# Minibinder design against a halobacterial J domain-containing protein

The target was a J domain-containing protein from Halobacteria, possibly a single domain of it.

Target sequence: MTRLDWPDGFERTASEARSPNRSYDVSLAKAFDDLERELVRLDVDDYRYSFDAEQRQRDGRPYSRASPDDPGFVLRWTMEGDQYAVACDAYSRLRDNVRTVYHYVSEKRMMGSRPVKTGGSEFANARLPPGDEDAVDGTVVAHSRPPHEVLGVDADAPENVVKAAYRALTKEHHPDHGGSNEKQAELNAAREAMLDE

Starting minibinder: MKSLKEFIYNLGKKGRKKLIKFLKEKLKGVFSKEFLEEMEKNLKKILKKPSKNAYLIVKKIAYEMGFDEKDEEIFLNAFEEYLNR

Folding the sequences together gives this model.
């Protein structure tokens, strides 16, 4: 099973058709730096990367030496109530596929900044159908359970016990290790409620 | 740092105030009072939208405030300290 969560209906490039992009001259880290700047400029609500390598917990990026056999890269984001995905697996190196996605996003943002009128968003072709479970904003209305039951502590547990339970559960259920955003959100809400935040 | 990506999902008005208060205290002596006041204004705007990605919040504030790489790391470390408390 691959860590790459390729969007349903997107075609894959045959591995033998891939080669490096010799025109790109950026490191993996620079490719992500530039992509993230574009996401900030777009004022996206949230985003998620997908690729066939371990993700760093801080930023969701691959480790600097990652060189997965499947070099596919998927960017998902939410913006103005819609969910989007763009993917690239055309090149044999992950960094080249990340850079290609960067160019797509940057060019579409720049086109959208012109004061012209059109019938829709420049990102319409990247918009996912409603109800995509793989969307970044996988919000779950799951706050019916009492917070202390979510954390597995007494309802009057002291603050240090609540924090310890939260940290233990977030280690176990982190999305980077097979957990879900919905479970993490439930844990966050429970902690906030019990700590009176 | 598991909570960076998931921390802010349900951050209400009270939680936003707590986060901003923590950051102002932690960064006192690192940034000027005037800088911290501007930071608070920008954080209030950024945090008004529900956010599920704490790292993205850091990138947005860094963009608005014109952080260099060192300032961004200082801010990110303070943000992570809050999340791990």

All structures and outcomes here are model predictions, plausible but never checked by experiment.

## 1. V30D, S51P, L56H

This variant was predicted to bind far more weakly than the starting design. Binder Leu56, in helix 3, had rested against target Val44 and Tyr47, loop residue Ser51 had grazed target Asp45, and Val30 had no stable contact. The model could not place the variant reliably, so no single mutation could be blamed.

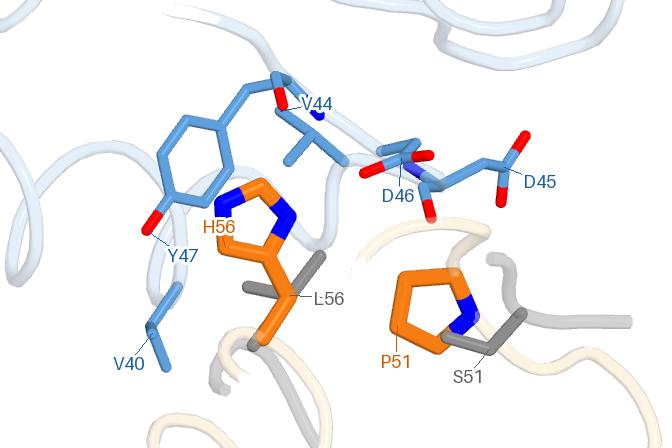
S51P and L56H overlaid on the earlier pose near target Val44, Asp45 and Tyr47, with old side chains gray, new ones orange and target residues blue. Dashes in these pictures mark polar contacts in a single prediction; the text follows the consensus of the predictions, so the two can differ.

## 2. K45E, S51P, L56H

Predicted binding was much weaker than for the starting design, which remained the current lead. Again, no reliable pose emerged. Binder Lys45, in helix 2, had made no lasting target contact. The shared S51P and L56H pair was suspect, but had not been tested alone.

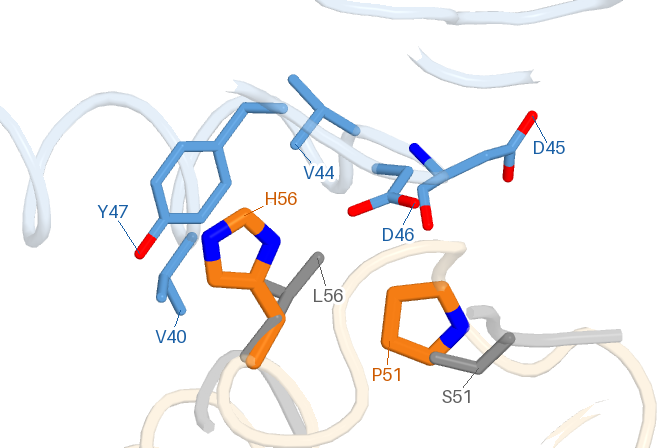
S51P and L56H overlaid on the earlier pose near target Val40, Asp46 and Tyr47.

## 3. K5F, E64K, A78L

These mutations were predicted to tighten binding, and the variant became the current lead. Binder Lys5 had only brushed the target. In a shifted pose, Phe5 packed against target Tyr47, Arg48, Tyr49, Asp59 and Gly60, and formed a backbone hydrogen bond with Arg58. An aromatic ring plausibly suited this tyrosine-bearing surface better than a flexible, charged chain. Binder positions 64 and 78 stayed out of contact, making K5F the likeliest contributor, though it was not isolated.

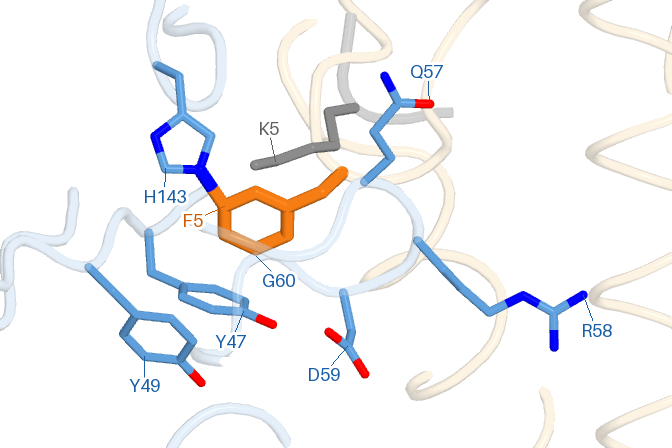
K5F near target Tyr47, Tyr49 and Arg58, with the old binder overlaid on the new pose.

## 4. P50A, S51P, L56H

The variant was predicted to bind more tightly and took over as the current lead. Binder Pro51 now lay against target Asp46. Where binder Leu56 had touched only target Tyr47, His56 also reached Val40 and Val44 and hydrogen-bonded to the Val44 backbone. Binder position 50 made no stable contact before or after. The S51P and L56H pair was evidently tolerated in this background.

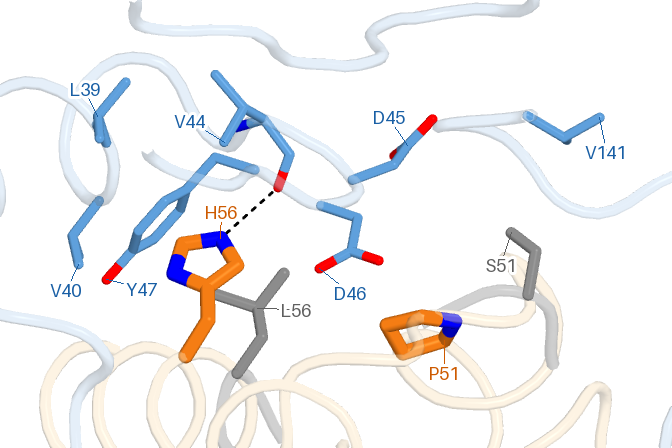
S51P and L56H beside target Val40, Val44, Asp46 and Tyr47.

## 5. P51S, H56L

Reverting the pair left predicted binding about the same, so the current lead kept Pro51 and His56. Their added contacts disappeared, while binder Phe5, Asn10 and Lys49 found others. This suggested that the pair added little overall and that P50A had driven the previous gain, perhaps by freeing the binder's loop.

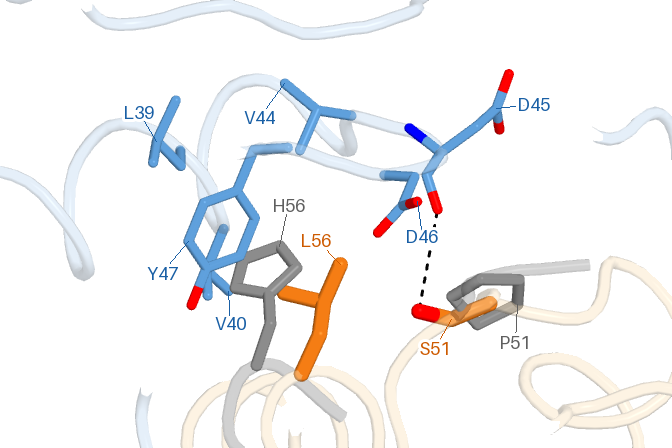
P51S and H56L near target Val44, Asp45 and Tyr47.

## 6. Y9W, E73Q

The model predicted weaker binding than for the current lead. Binder Glu73, in helix 4, had formed a salt bridge with target Arg58, which neutral Gln73 hardly reached. Neither ring at binder position 9 held a target contact, so the lost charge pair was the more likely cause.

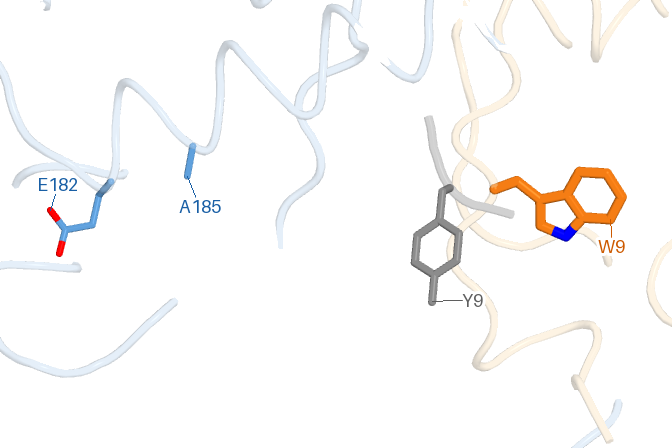
Y9W near target Glu182 and Ala185.

## 7. L4Y, F5Q, N77D

This combination was predicted to bind far more weakly. Binder Gln5 kept none of Phe5's contacts, and Tyr4 still touched target Arg58 but lost Leu4's backbone hydrogen bond with target Gln57. Binder Asp77 turned a hydrogen bond with Arg58 into a salt bridge, which apparently could not offset the loosened N-terminal loop.

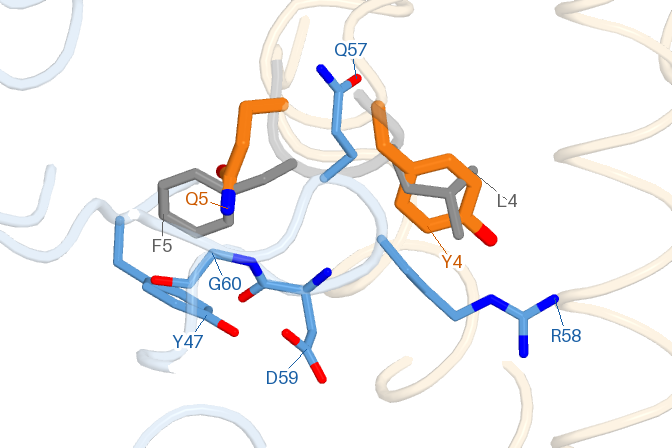
L4Y and F5Q near target Tyr47, Gln57 and Arg58, with the old binder overlaid on the new pose.

## 8. K2R, K52V, Y55H

Much weaker binding was predicted here. Binder Tyr55, in helix 3, had hydrogen-bonded to target Glu36 and packed against Glu36, Arg58 and Asp59. The shorter His55 kept only Asp59, probably for lack of reach. Binder Val52 touched target Asp46 without Lys52's backbone hydrogen bond, and Arg2 lost a marginal contact. The individual costs were not separated.

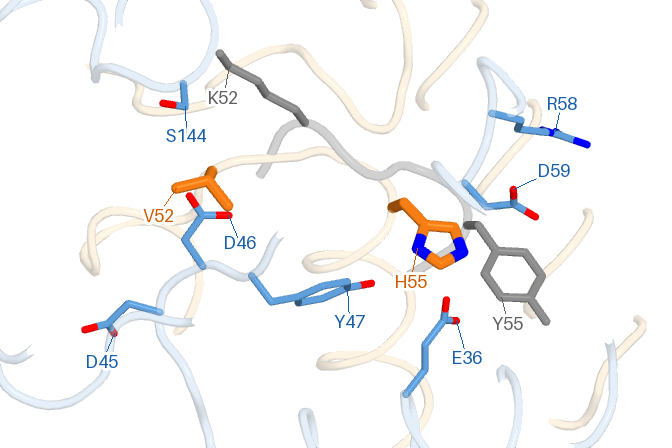
K52V and Y55H near target Glu36, Asp46, Arg58 and Asp59.

## 9. K45E

On its own, K45E was predicted to weaken binding sharply. The pose moved, but neither binder side chain held a target contact, so contacts did not explain the result. Reversing the charge may have repelled this acidic target or disturbed helix 2, and may also have hurt variant 2.

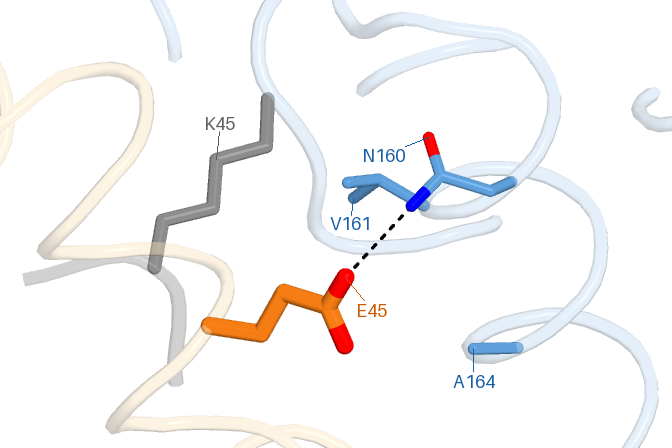
K45E near target Asn160, Val161 and Ala164, with the old binder overlaid on the new pose.

## 10. A54G

Predicted to bind more tightly, this variant became the current lead. Binder position 54, in helix 3, had no stable target contact with either residue. The pose shifted, and binder Phe5 gained a backbone hydrogen bond with target Arg58. Removing the methyl group may have let the binder settle differently.

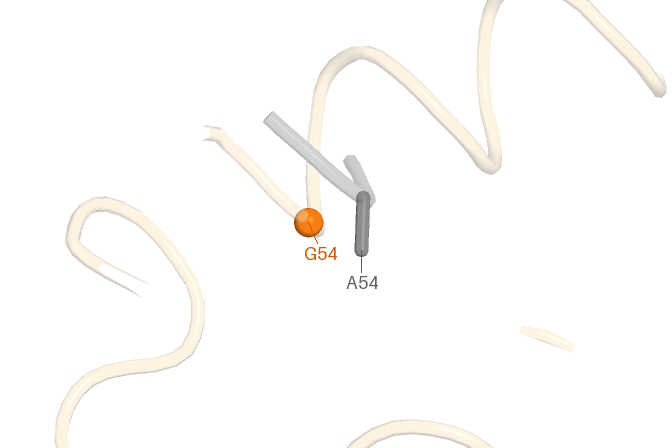
A54G, with no target residue close enough to be drawn.

## 11. N10P

Predicted binding was essentially unchanged, and the current lead stayed. Neither Asn10 nor Pro10 in the binder's N-terminal loop engaged the target. In the shifted pose, binder Met1 lost a hydrogen bond with target Gln57, at little apparent cost.

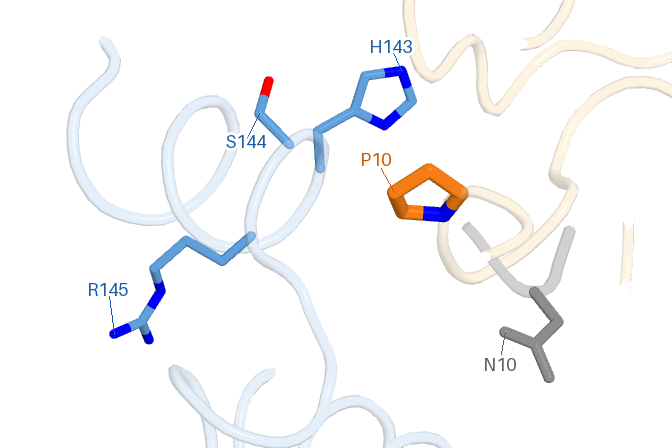
N10P near target His143, Ser144 and Arg145, with the old binder overlaid on the new pose.

## 12. K59M, Y63I, N77G

The variant was predicted to bind much more weakly and had no reliable pose. Binder Tyr63 had covered target Val40, Asn77 had hydrogen-bonded to target Arg58, and Lys59 had skimmed target Glu36 and Val40. Altering helices 3 and 4 together may have undermined both patches, and glycine could also have destabilized its helix.

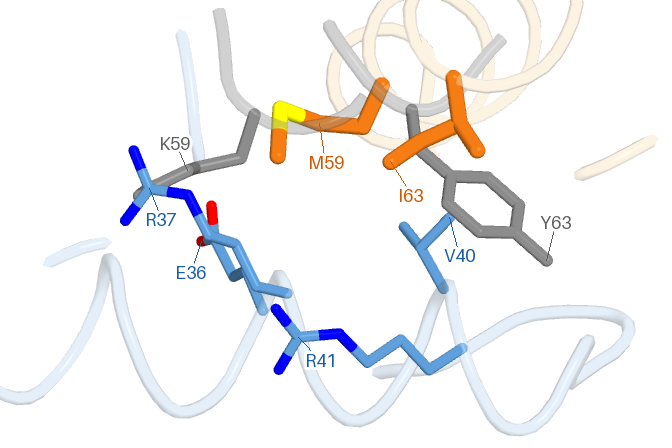
K59M and Y63I near target Glu36, Val40 and Arg41.

## 13. N10P, D68S

Tighter binding was predicted, and this pair entered the current lead. Binder Pro10 just grazed target Ala193, and loop position 68 remained out of contact. Binder Phe5 moved from target Tyr47 and Tyr49 onto Gln55, Arg56 and Gln57. Since N10P alone had made little difference, the gain probably came from D68S or the combination, perhaps through reduced negative charge.

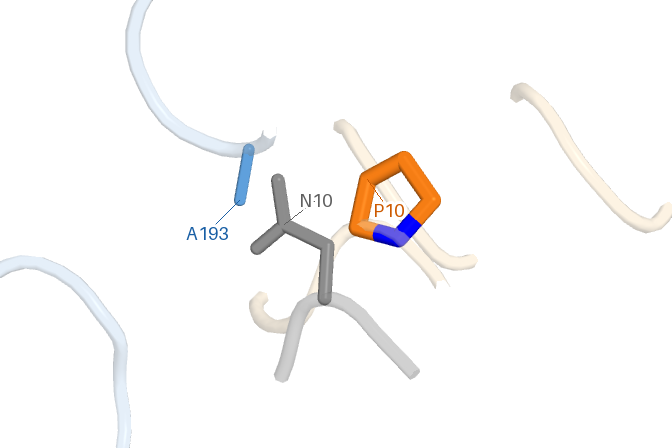
N10P near target Ala193, with the old binder overlaid on the new pose.

## 14. F5K, H56F, L76E

Relative to the current lead, the variant was predicted to bind far more weakly. Binder Lys5 gave up Phe5's packing along the target loop from Gln55 to Gly60, echoing variant 7. Binder Phe56 touched more of the target but could not make His56's hydrogen bond to target Val44. Binder Glu76 replaced leucine packing on target Arg58 with a salt bridge, which again did not rescue the design.

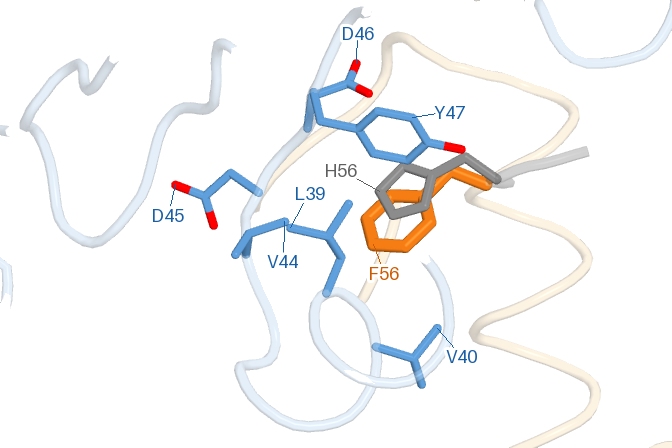
H56F beside target Leu39, Val40, Val44 and Tyr47.

## 15. L4Y, Y63W

These larger side chains were predicted to weaken binding greatly. Binder Trp63 contacted only target Val40, as Tyr63 had. Binder Tyr4 touched target Gln57 but lost Leu4's backbone hydrogen bond there and its packing on Arg58, while binder Ser3 and Phe5 also shed contacts. Tyrosine may have been too bulky at position 4, although neither mutation was isolated.

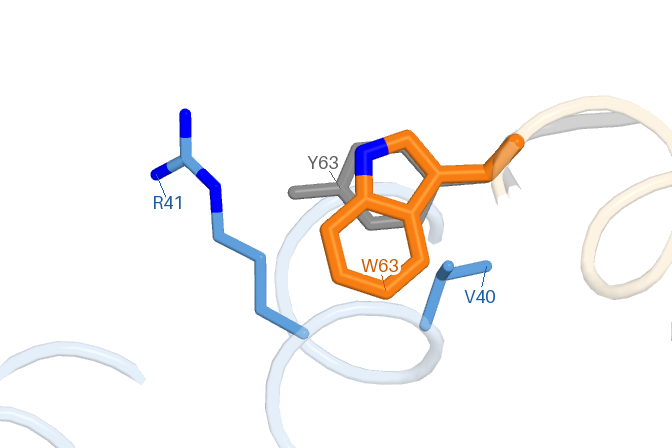
Y63W beside target Val40 and Arg41.

## Final design

Variant 13 was the best overall, predicted to bind far more tightly than the start, with a confidently modelled interface. It carried K5F, N10P, P50A, S51P, A54G, L56H, E64K, D68S and A78L.

Final sequence: MKSLFEFIYPLGKKGRKKLIKFLKEKLKGVFSKEFLEEMEKNLKKILKKAPKNGYHIVKKIAYKMGFSEKDEEIFLNLFEEYLNR

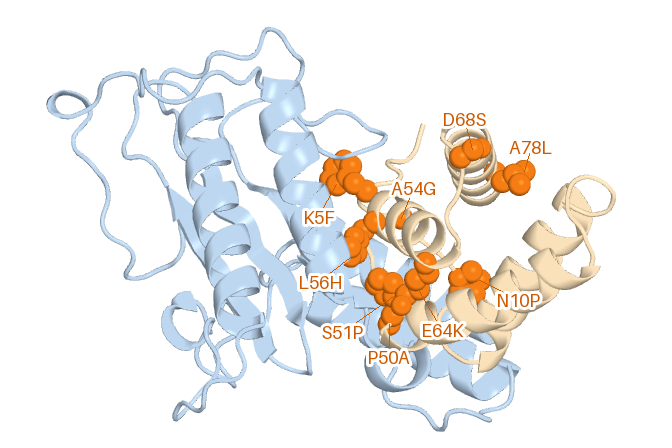
The final complex, with the target pale blue, the binder pale orange and side chains differing from the start as orange spheres.

## What the predictions favored

The predictions favored a binder that gripped the target's Gln55 to Gly60 loop, with an aromatic Phe5 along it and Leu4 pairing with its backbone. Target Arg58 was surrounded by acidic binder Glu73 and Glu80, hydrogen-bonding Asn77 and nonpolar Leu76.

In binder helix 3, the model favored Tyr55 reaching target Glu36, Tyr63 covering target Val40 and a positive Lys60 beside target Asp43, though Lys60 was never varied. Histidine or leucine served at binder position 56, next to target Tyr47. Away from direct contact, small residues at binder positions 50, 54 and 68 accompanied predicted gains.

The predictions argued most directly against glutamate at binder position 45. From combined mutations, they also disfavored lysine or glutamine at 5, tyrosine at 4, loss of Glu73's charge, and replacing Tyr55 or Tyr63. Extra salt bridges to target Arg58 did not make up for losing Phe5.